The target is a DUF2203 family protein.

Target sequence: MRYWTLDEATAALPHVREAVGRIRELVEAMQSSAEPNHAQPSGNGQVPGTRSERSAELETLVGELTDQGIVVRDPARGLIDFPAQSPSGREYLLCWLDGEDAIDWWHWPDAGFAGRTPLTSPPE

Starting minibinder: MTDMDKILLMIAKQLVKKIREIPPDDDPARAHMLRILYSIYRRLVDAGYFRVAEELLDDIEELRQ

Predicted complex (target, then binder):
């Protein structure tokens, strides 16, 4: 498995953003059946091809990210991590949440999203 | 199982498959994926899906060797 650099992750971001956006659409469609009074194109388990097709597409999209070493942390929110290595050789994660314009955040492996730090204060 | 729990289980299965392809070296992506697997396991336990959670834990323990 490889480490990602900020430049590599930034270059990949347009494709990652598209995949994550589609993942979120599929997740929302699968969950909308739980909401009352809502039109339910995704929650209709009585349309076999439609639910099965959404599940298969979701699996494909997540698998493609995972194969590149990109970890989907929260598919509903669109939260992902890129494993990276600091100048001192320590593992850290480049952190991106759908809706953010760029990869601007990082965190140590045990810190998670809540403990993320701006890249203006880079890991050492 | 809720739809989100089923999605998380699918993510866990993808991670198990990927980790099996990575040598058990000091690999940070592999280590991070194992941490995510364990977090999914804990969620399944907390939600009461013990049989599925136990199967995932067996995979995690295999991969940590």
């Amino acid at each position: 498995m490889r480490y990602w650099t900020l430049d590599e992750a930034t270059a990949a971001l347009p494709h990652v953003r598209e995949a994550v956006g589609r993942i979120r659409e599929l997740v929302e469609a699968m969950q909308s059946s739980a909401e009352p009074n809502h039109a339910q194109p995704s929650g209709n388990g009585q349309v076999p091809g439609t639910r099965s097709e959404r599940s298969a597409e979701l699996e494909t999209l997540v698998g493609e990210l995972t194969d590149q070493g990109i970890v989907v942390r929260d598919p509903a929110r669109g939260l992902i991590d890129f494993p990276a290595q600091s100048p001192s050789g320590r593992e850290y994660l480049l952190c991106w949440l759908d809706g953010e314009d760029a990869i601007d955040w990082w965190h140590w492996p045990d810190a998670g999203f809540a403990g993320r730090t701006p890249l203006t204060s880079p890991p050492e | 199982m809720t739809d989100m729990d089923k999605i998380l289980l699918m993510i866990a299965k993808q991670l198990v498959k990927k980790i099996r392809e990575i040598p058990p070296d000091d690999d940070p992506a592999r280590a991070h994926m194992l941490r995510i697997l364990y977090s999914i396991y804990r969620r399944l336990v907390d939600a009461g899906y013990f049989r599925v959670a136990e199967e995932l834990l067996d995979d995690i323990e295999e991969l940590r060797q």

Every structure and binding outcome here comes from computation, and none has been measured.

## Trial 1: Q14N

Modeling suggests that, with Q14N, the binder loses affinity relative to the starting design, our first reference. Gln14, in the binder's first helix, hydrogen-bonds to the backbone of target Glu59. With asparagine there, the binder cannot be placed reliably. Perhaps the shorter side chain leaves its polar amide without a partner.

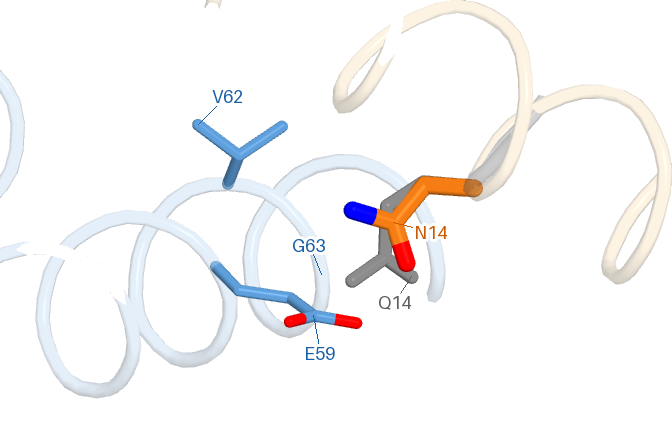
Q14N beside target Glu59, Val62 and Gly63, with the old side chain gray, the new one orange and target residues blue. Only one of the repeated predictions is pictured each time, with dashes for its possible hydrogen bonds; the text counts only contacts that most of the models share.

## Trial 2: P28K

Predicted binding after P28K is worse than that of the reference. Pro28, in the binder's second helix, rests against target Tyr3 and Glu91. You might expect lysine to pair with that glutamate, but no dependable complex emerges. The compact ring may simply fit better.

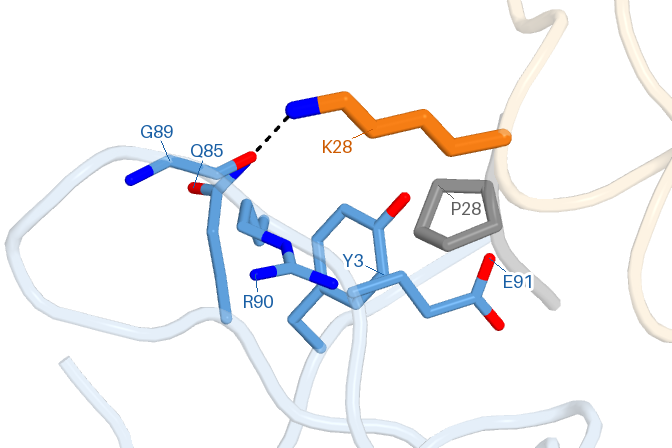
P28K with nearby target residues, including Tyr3 and Glu91.

## Trial 3: M4S

The bottom line on M4S: much poorer predicted binding. Met4, in the binder's first helix, only grazes target Val27, Gln31, Pro75 and Ala76, yet serine leaves the binder's placement uncertain. Such light contacts don't explain so large a loss.

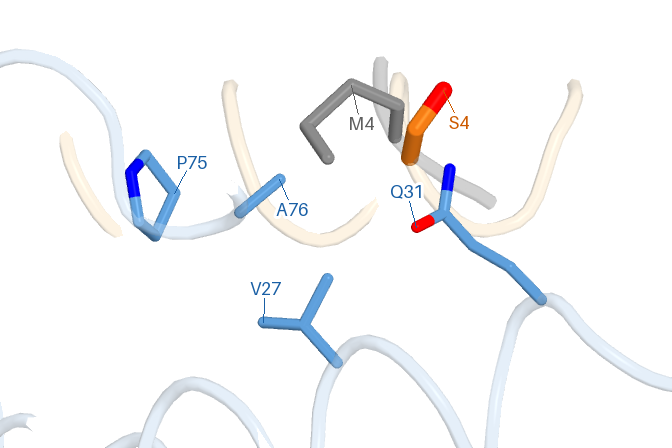
M4S laid onto the earlier design's pose, near target Val27, Gln31, Pro75 and Ala76.

## Trial 4: I40E

Next comes I40E. This binder is predicted to bind far more strongly than the reference. In its second helix, Ile40 has no lasting contact with the target, whereas Glu40 forms a salt bridge with target Arg73. That charge pairing plausibly drives the gain.

The rest of the interface shifts too. Binder Leu8, Ile11 and Gln14 pick up packing against target Pro75, Val72 and Val62, respectively, while binder Ile22 and Asp27 let go of target Met1. We carry I40E forward in the new reference.

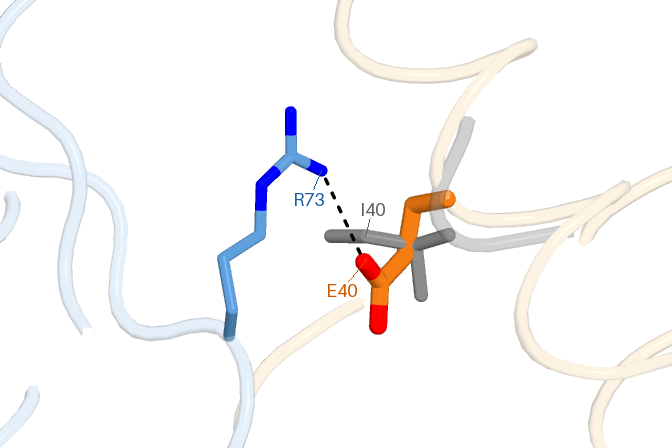
I40E and target Arg73, with the old binder laid onto the new pose.

## Trial 5: I11W

Honestly, the I11W mutant looks like a big step backward in the prediction. Ile11, in the binder's first helix, sits against a hydrophobic patch formed by target Val62, Val72 and Pro75. Tryptophan yields no trustworthy arrangement of the complex, probably because its large ring system crowds that patch.

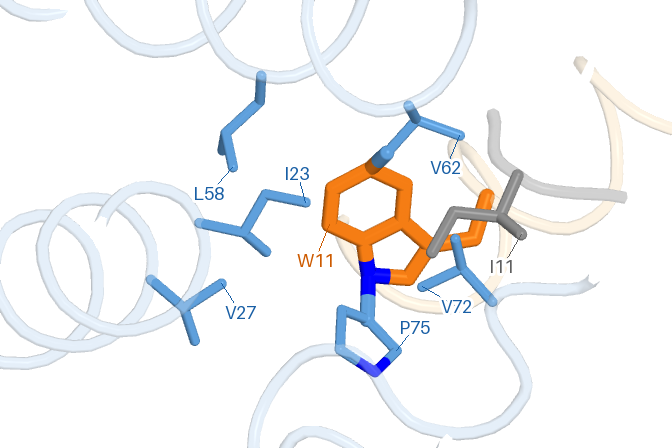
I11W among target residues including Val62, Val72 and Pro75.

## Trial 6: I11L

Modeling suggests that I11L costs the binder a great deal of affinity. Leucine still meets target Val62, Val72 and Pro75, so look at the neighbors. Binder Leu8 leaves target Pro75, binder Gln14 trades its hydrogen bond to the target's Gly63 backbone for packing on Thr66, and binder Lys18 loses its salt bridge to target Asp67. Binder Glu21 also approaches that aspartate, bringing like charges together. Isoleucine's particular branching may be what seats this helix.

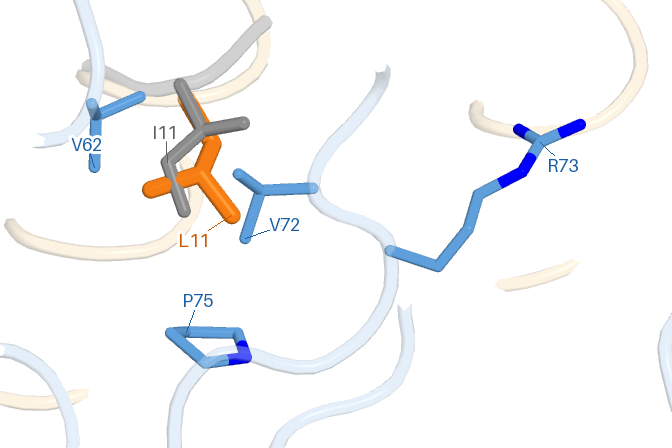
I11L beside target Val62, Val72, Arg73 and Pro75.

## Trial 7: H32R

Computed binding after H32R is on par with that of the reference. His32, in the binder's second helix, lies against target Tyr3 and Glu91 and hydrogen-bonds to the glutamate. Arginine keeps the packing and bonds to the tyrosine instead, apparently an even trade. The reference keeps histidine.

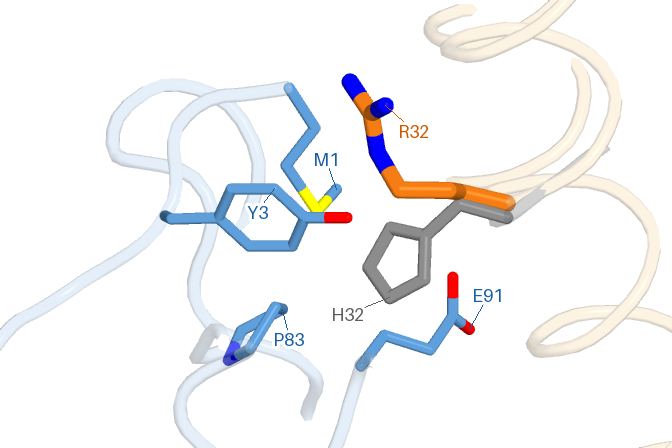
H32R with target Met1, Tyr3, Pro83 and Glu91.

## Trial 8: Q14L

The bottom line on Q14L: predicted binding is essentially unaffected. Leucine retains glutamine's contact with target Val62 but cannot make its hydrogen bonds to the backbone of target Glu59 and Gly63. Binder Lys18 loses its salt bridge and touches target Met1, while binder Ile36 reaches target Leu93.

So those hydrogen bonds look replaceable. Nonpolar packing may compensate in a way that the short, polar asparagine cannot. Gln14 stays in the reference.

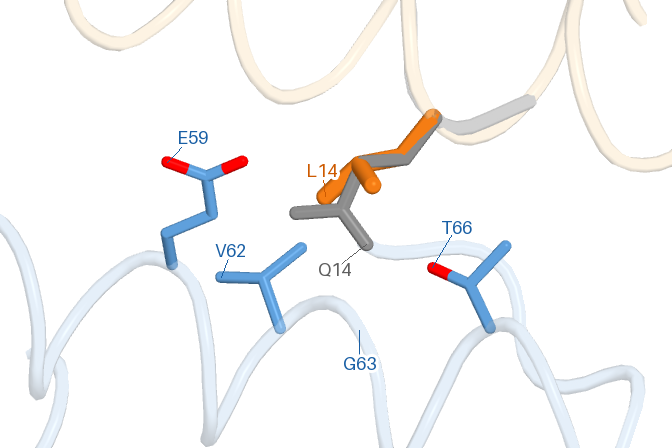
Q14L near target Glu59, Val62, Gly63 and Thr66.

## Trial 9: E40Y

Now take E40Y. This binder is expected to bind far more weakly than the reference. Tyrosine gives up the salt bridge with target Arg73 and hydrogen-bonds to the backbone of target Val72. Binder Met4 and Ala29 gain some packing, while binder Gln14 slips off target Val62. With both isoleucine and tyrosine well behind glutamate, the negative charge seems to be what counts.

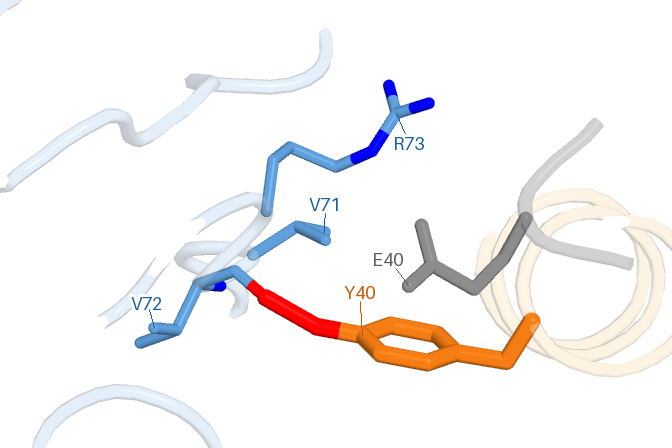
E40Y beside target Val71, Val72 and Arg73.

## Trial 10: R35K

Frankly, the modeled R35K mutant looks like a wash. Arg35, in the binder's second helix, forms a salt bridge with target Glu91, while lysine merely brushes that residue and target Pro109. Binder Lys18 loses its bridge too. Binder Ile36 may offset this, adding a backbone hydrogen bond to target Arg73 and packing against target Leu93. The edit is not kept.

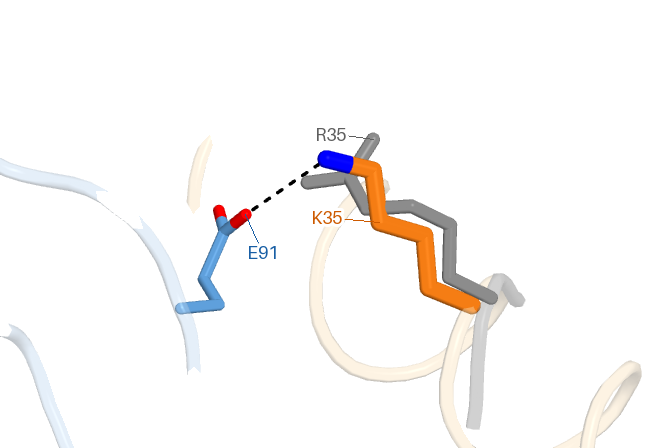
R35K and target Glu91.

## Trial 11: M10I

Modeling suggests that affinity drops with M10I. Met10, in the binder's first helix, spans target Leu58, Glu59 and Val62, and the shorter, branched isoleucine misses the valine. Binder Gln14 swaps its hydrogen bonds for packing, and target Asp67 loses its bridge to binder Lys18 as the like-charged binder Glu21 draws close. Methionine's reach and flexibility appear to matter.

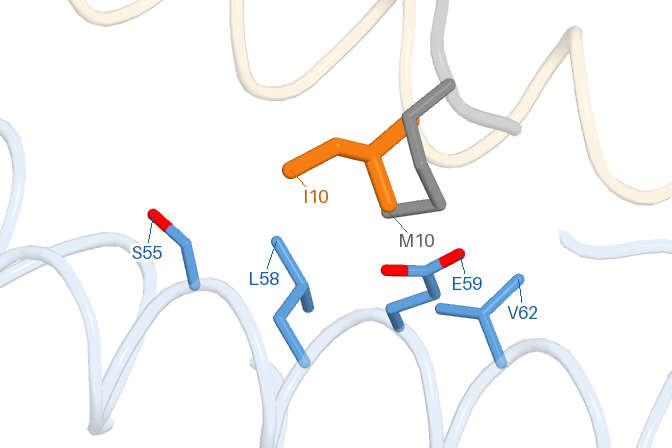
M10I with target Ser55, Leu58, Glu59 and Val62.

## Trial 12: M10Y

Predicted binding after M10Y is far worse than that of the reference. Tyrosine touches target Glu59 and Val62 and even hydrogen-bonds to the Glu59 backbone, but it loses target Leu58. Binder Gln14 loses its hydrogen bonds and packing, and new contacts from binder Leu15 and Ile36 don't make up the difference. Neither replacement covers both hydrophobic neighbors as methionine does, which may explain why both fall short.

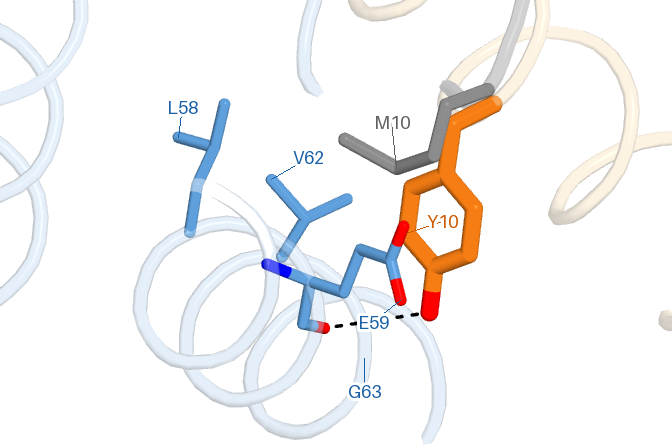
M10Y near target Leu58, Glu59, Val62 and Gly63.

## Trial 13: M4H

The bottom line on M4H: much poorer computed binding. Where methionine only skims the surface, histidine packs against target Gln31 and hydrogen-bonds to it. Again the contacts don't account for the result, and an added hydrogen bond is evidently no guarantee of progress.

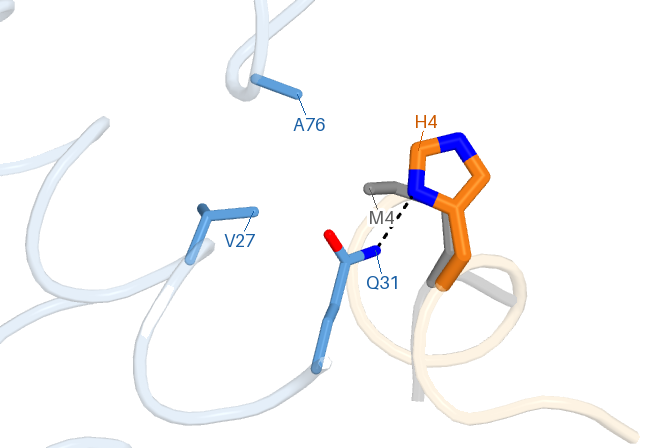
M4H beside target Val27, Gln31 and Ala76.

## Trial 14: I36A

We turn to I36A. This binder is predicted to bind more weakly than the reference. Ile36, in its second helix, leans on target Val71 and Pro83, whereas alanine holds no consistent contact. The salt bridge from binder Arg35 to target Glu91 goes too, as does the hydrogen bond from binder Ser39 to target Arg73. Hydrophobic bulk here probably steadies the polar contacts around it.

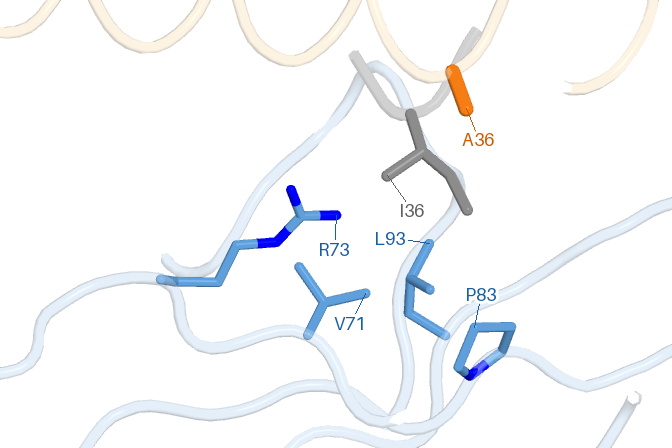
I36A among target Val71, Arg73, Pro83 and Leu93.

## Trial 15: K18S

Honestly, the K18S mutant looks like a step backward in the modeling. Lys18, in the binder's first helix, runs along target Thr66 and Asp67 and pairs with the aspartate's charge. Serine scarcely reaches the threonine. Since Q14L and R35K lose that salt bridge at no net cost, the long side chain's packing may matter alongside its charge.

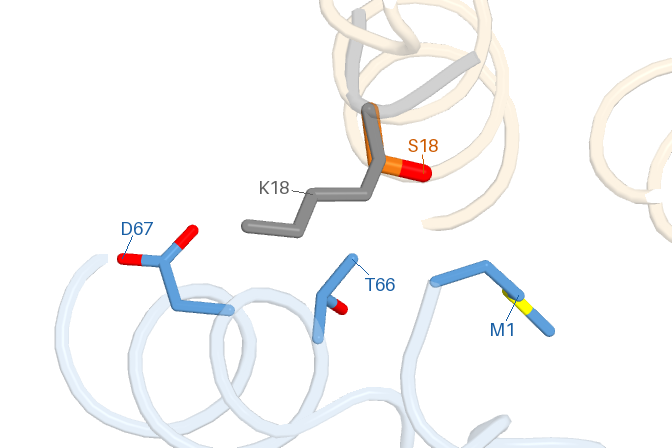
K18S with target Met1, Thr66 and Asp67.

## Trial 16: R43F

Modeling suggests that, with R43F, the binder gains affinity for the target. Arg43, in the binder's second helix, contacts target Arg73 and hydrogen-bonds to its backbone. Phenylalanine gives up that bond but lies against target Arg73 and Asp74. A likely benefit is that the target's arginine now faces an aromatic ring instead of another positive charge.

Elsewhere, binder His32 gains a hydrogen bond to the backbone of target Met1, and binder Ile36 parts from target Val71. We carry R43F forward.

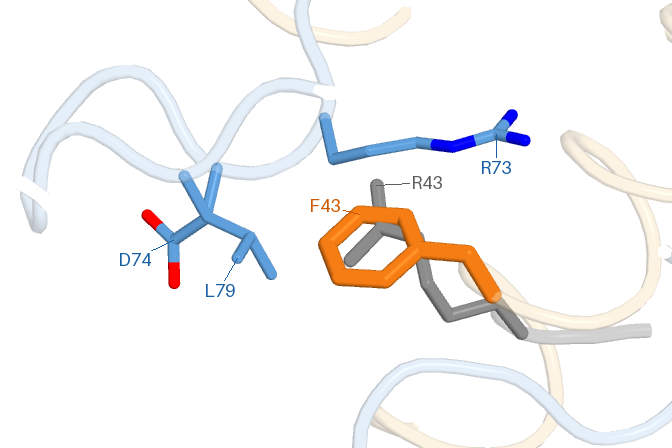
R43F beside target Arg73, Asp74 and Leu79.

## What this target wants

The best design overall is I40E+R43F, with a confidently modeled interface and far better predicted binding than the start.

Final sequence: MTDMDKILLMIAKQLVKKIREIPPDDDPARAHMLRILYSEYRFLVDAGYFRVAEELLDDIEELRQ

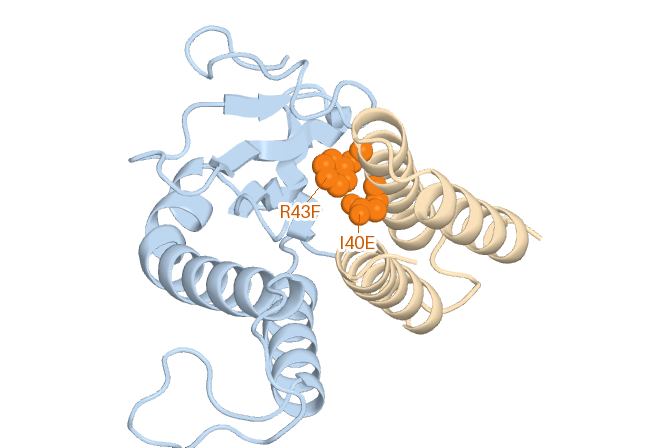
The whole final complex, with the target pale blue, the binder pale orange and the I40E+R43F side chains as orange spheres.

On the binder's first helix, the predictions favor closely fitted hydrophobic side chains: Met10 across target Leu58 and Val62, and Ile11 against target Val62, Val72 and Pro75. Position 14 accepts glutamine or leucine, and position 18 prefers the long lysine to serine. Binder Met4 is worth keeping, though the reason is unclear. Binder Ile7 and Leu8 add packing and binder Asp3 pairs with target Arg51, but no edit tests them.

On the second helix, the predictions favor complementing target Arg73 with a negative charge at binder position 40 and an aromatic ring at 43, supported by hydrophobic bulk at 36 and proline at 28. There is more freedom near target Glu91, where binder position 32 takes histidine or arginine and 35 takes arginine or lysine.

They argue against large rings or altered branching at binder positions 10 and 11, asparagine at 14, small side chains at 18 and 36, and giving up the charge at 40.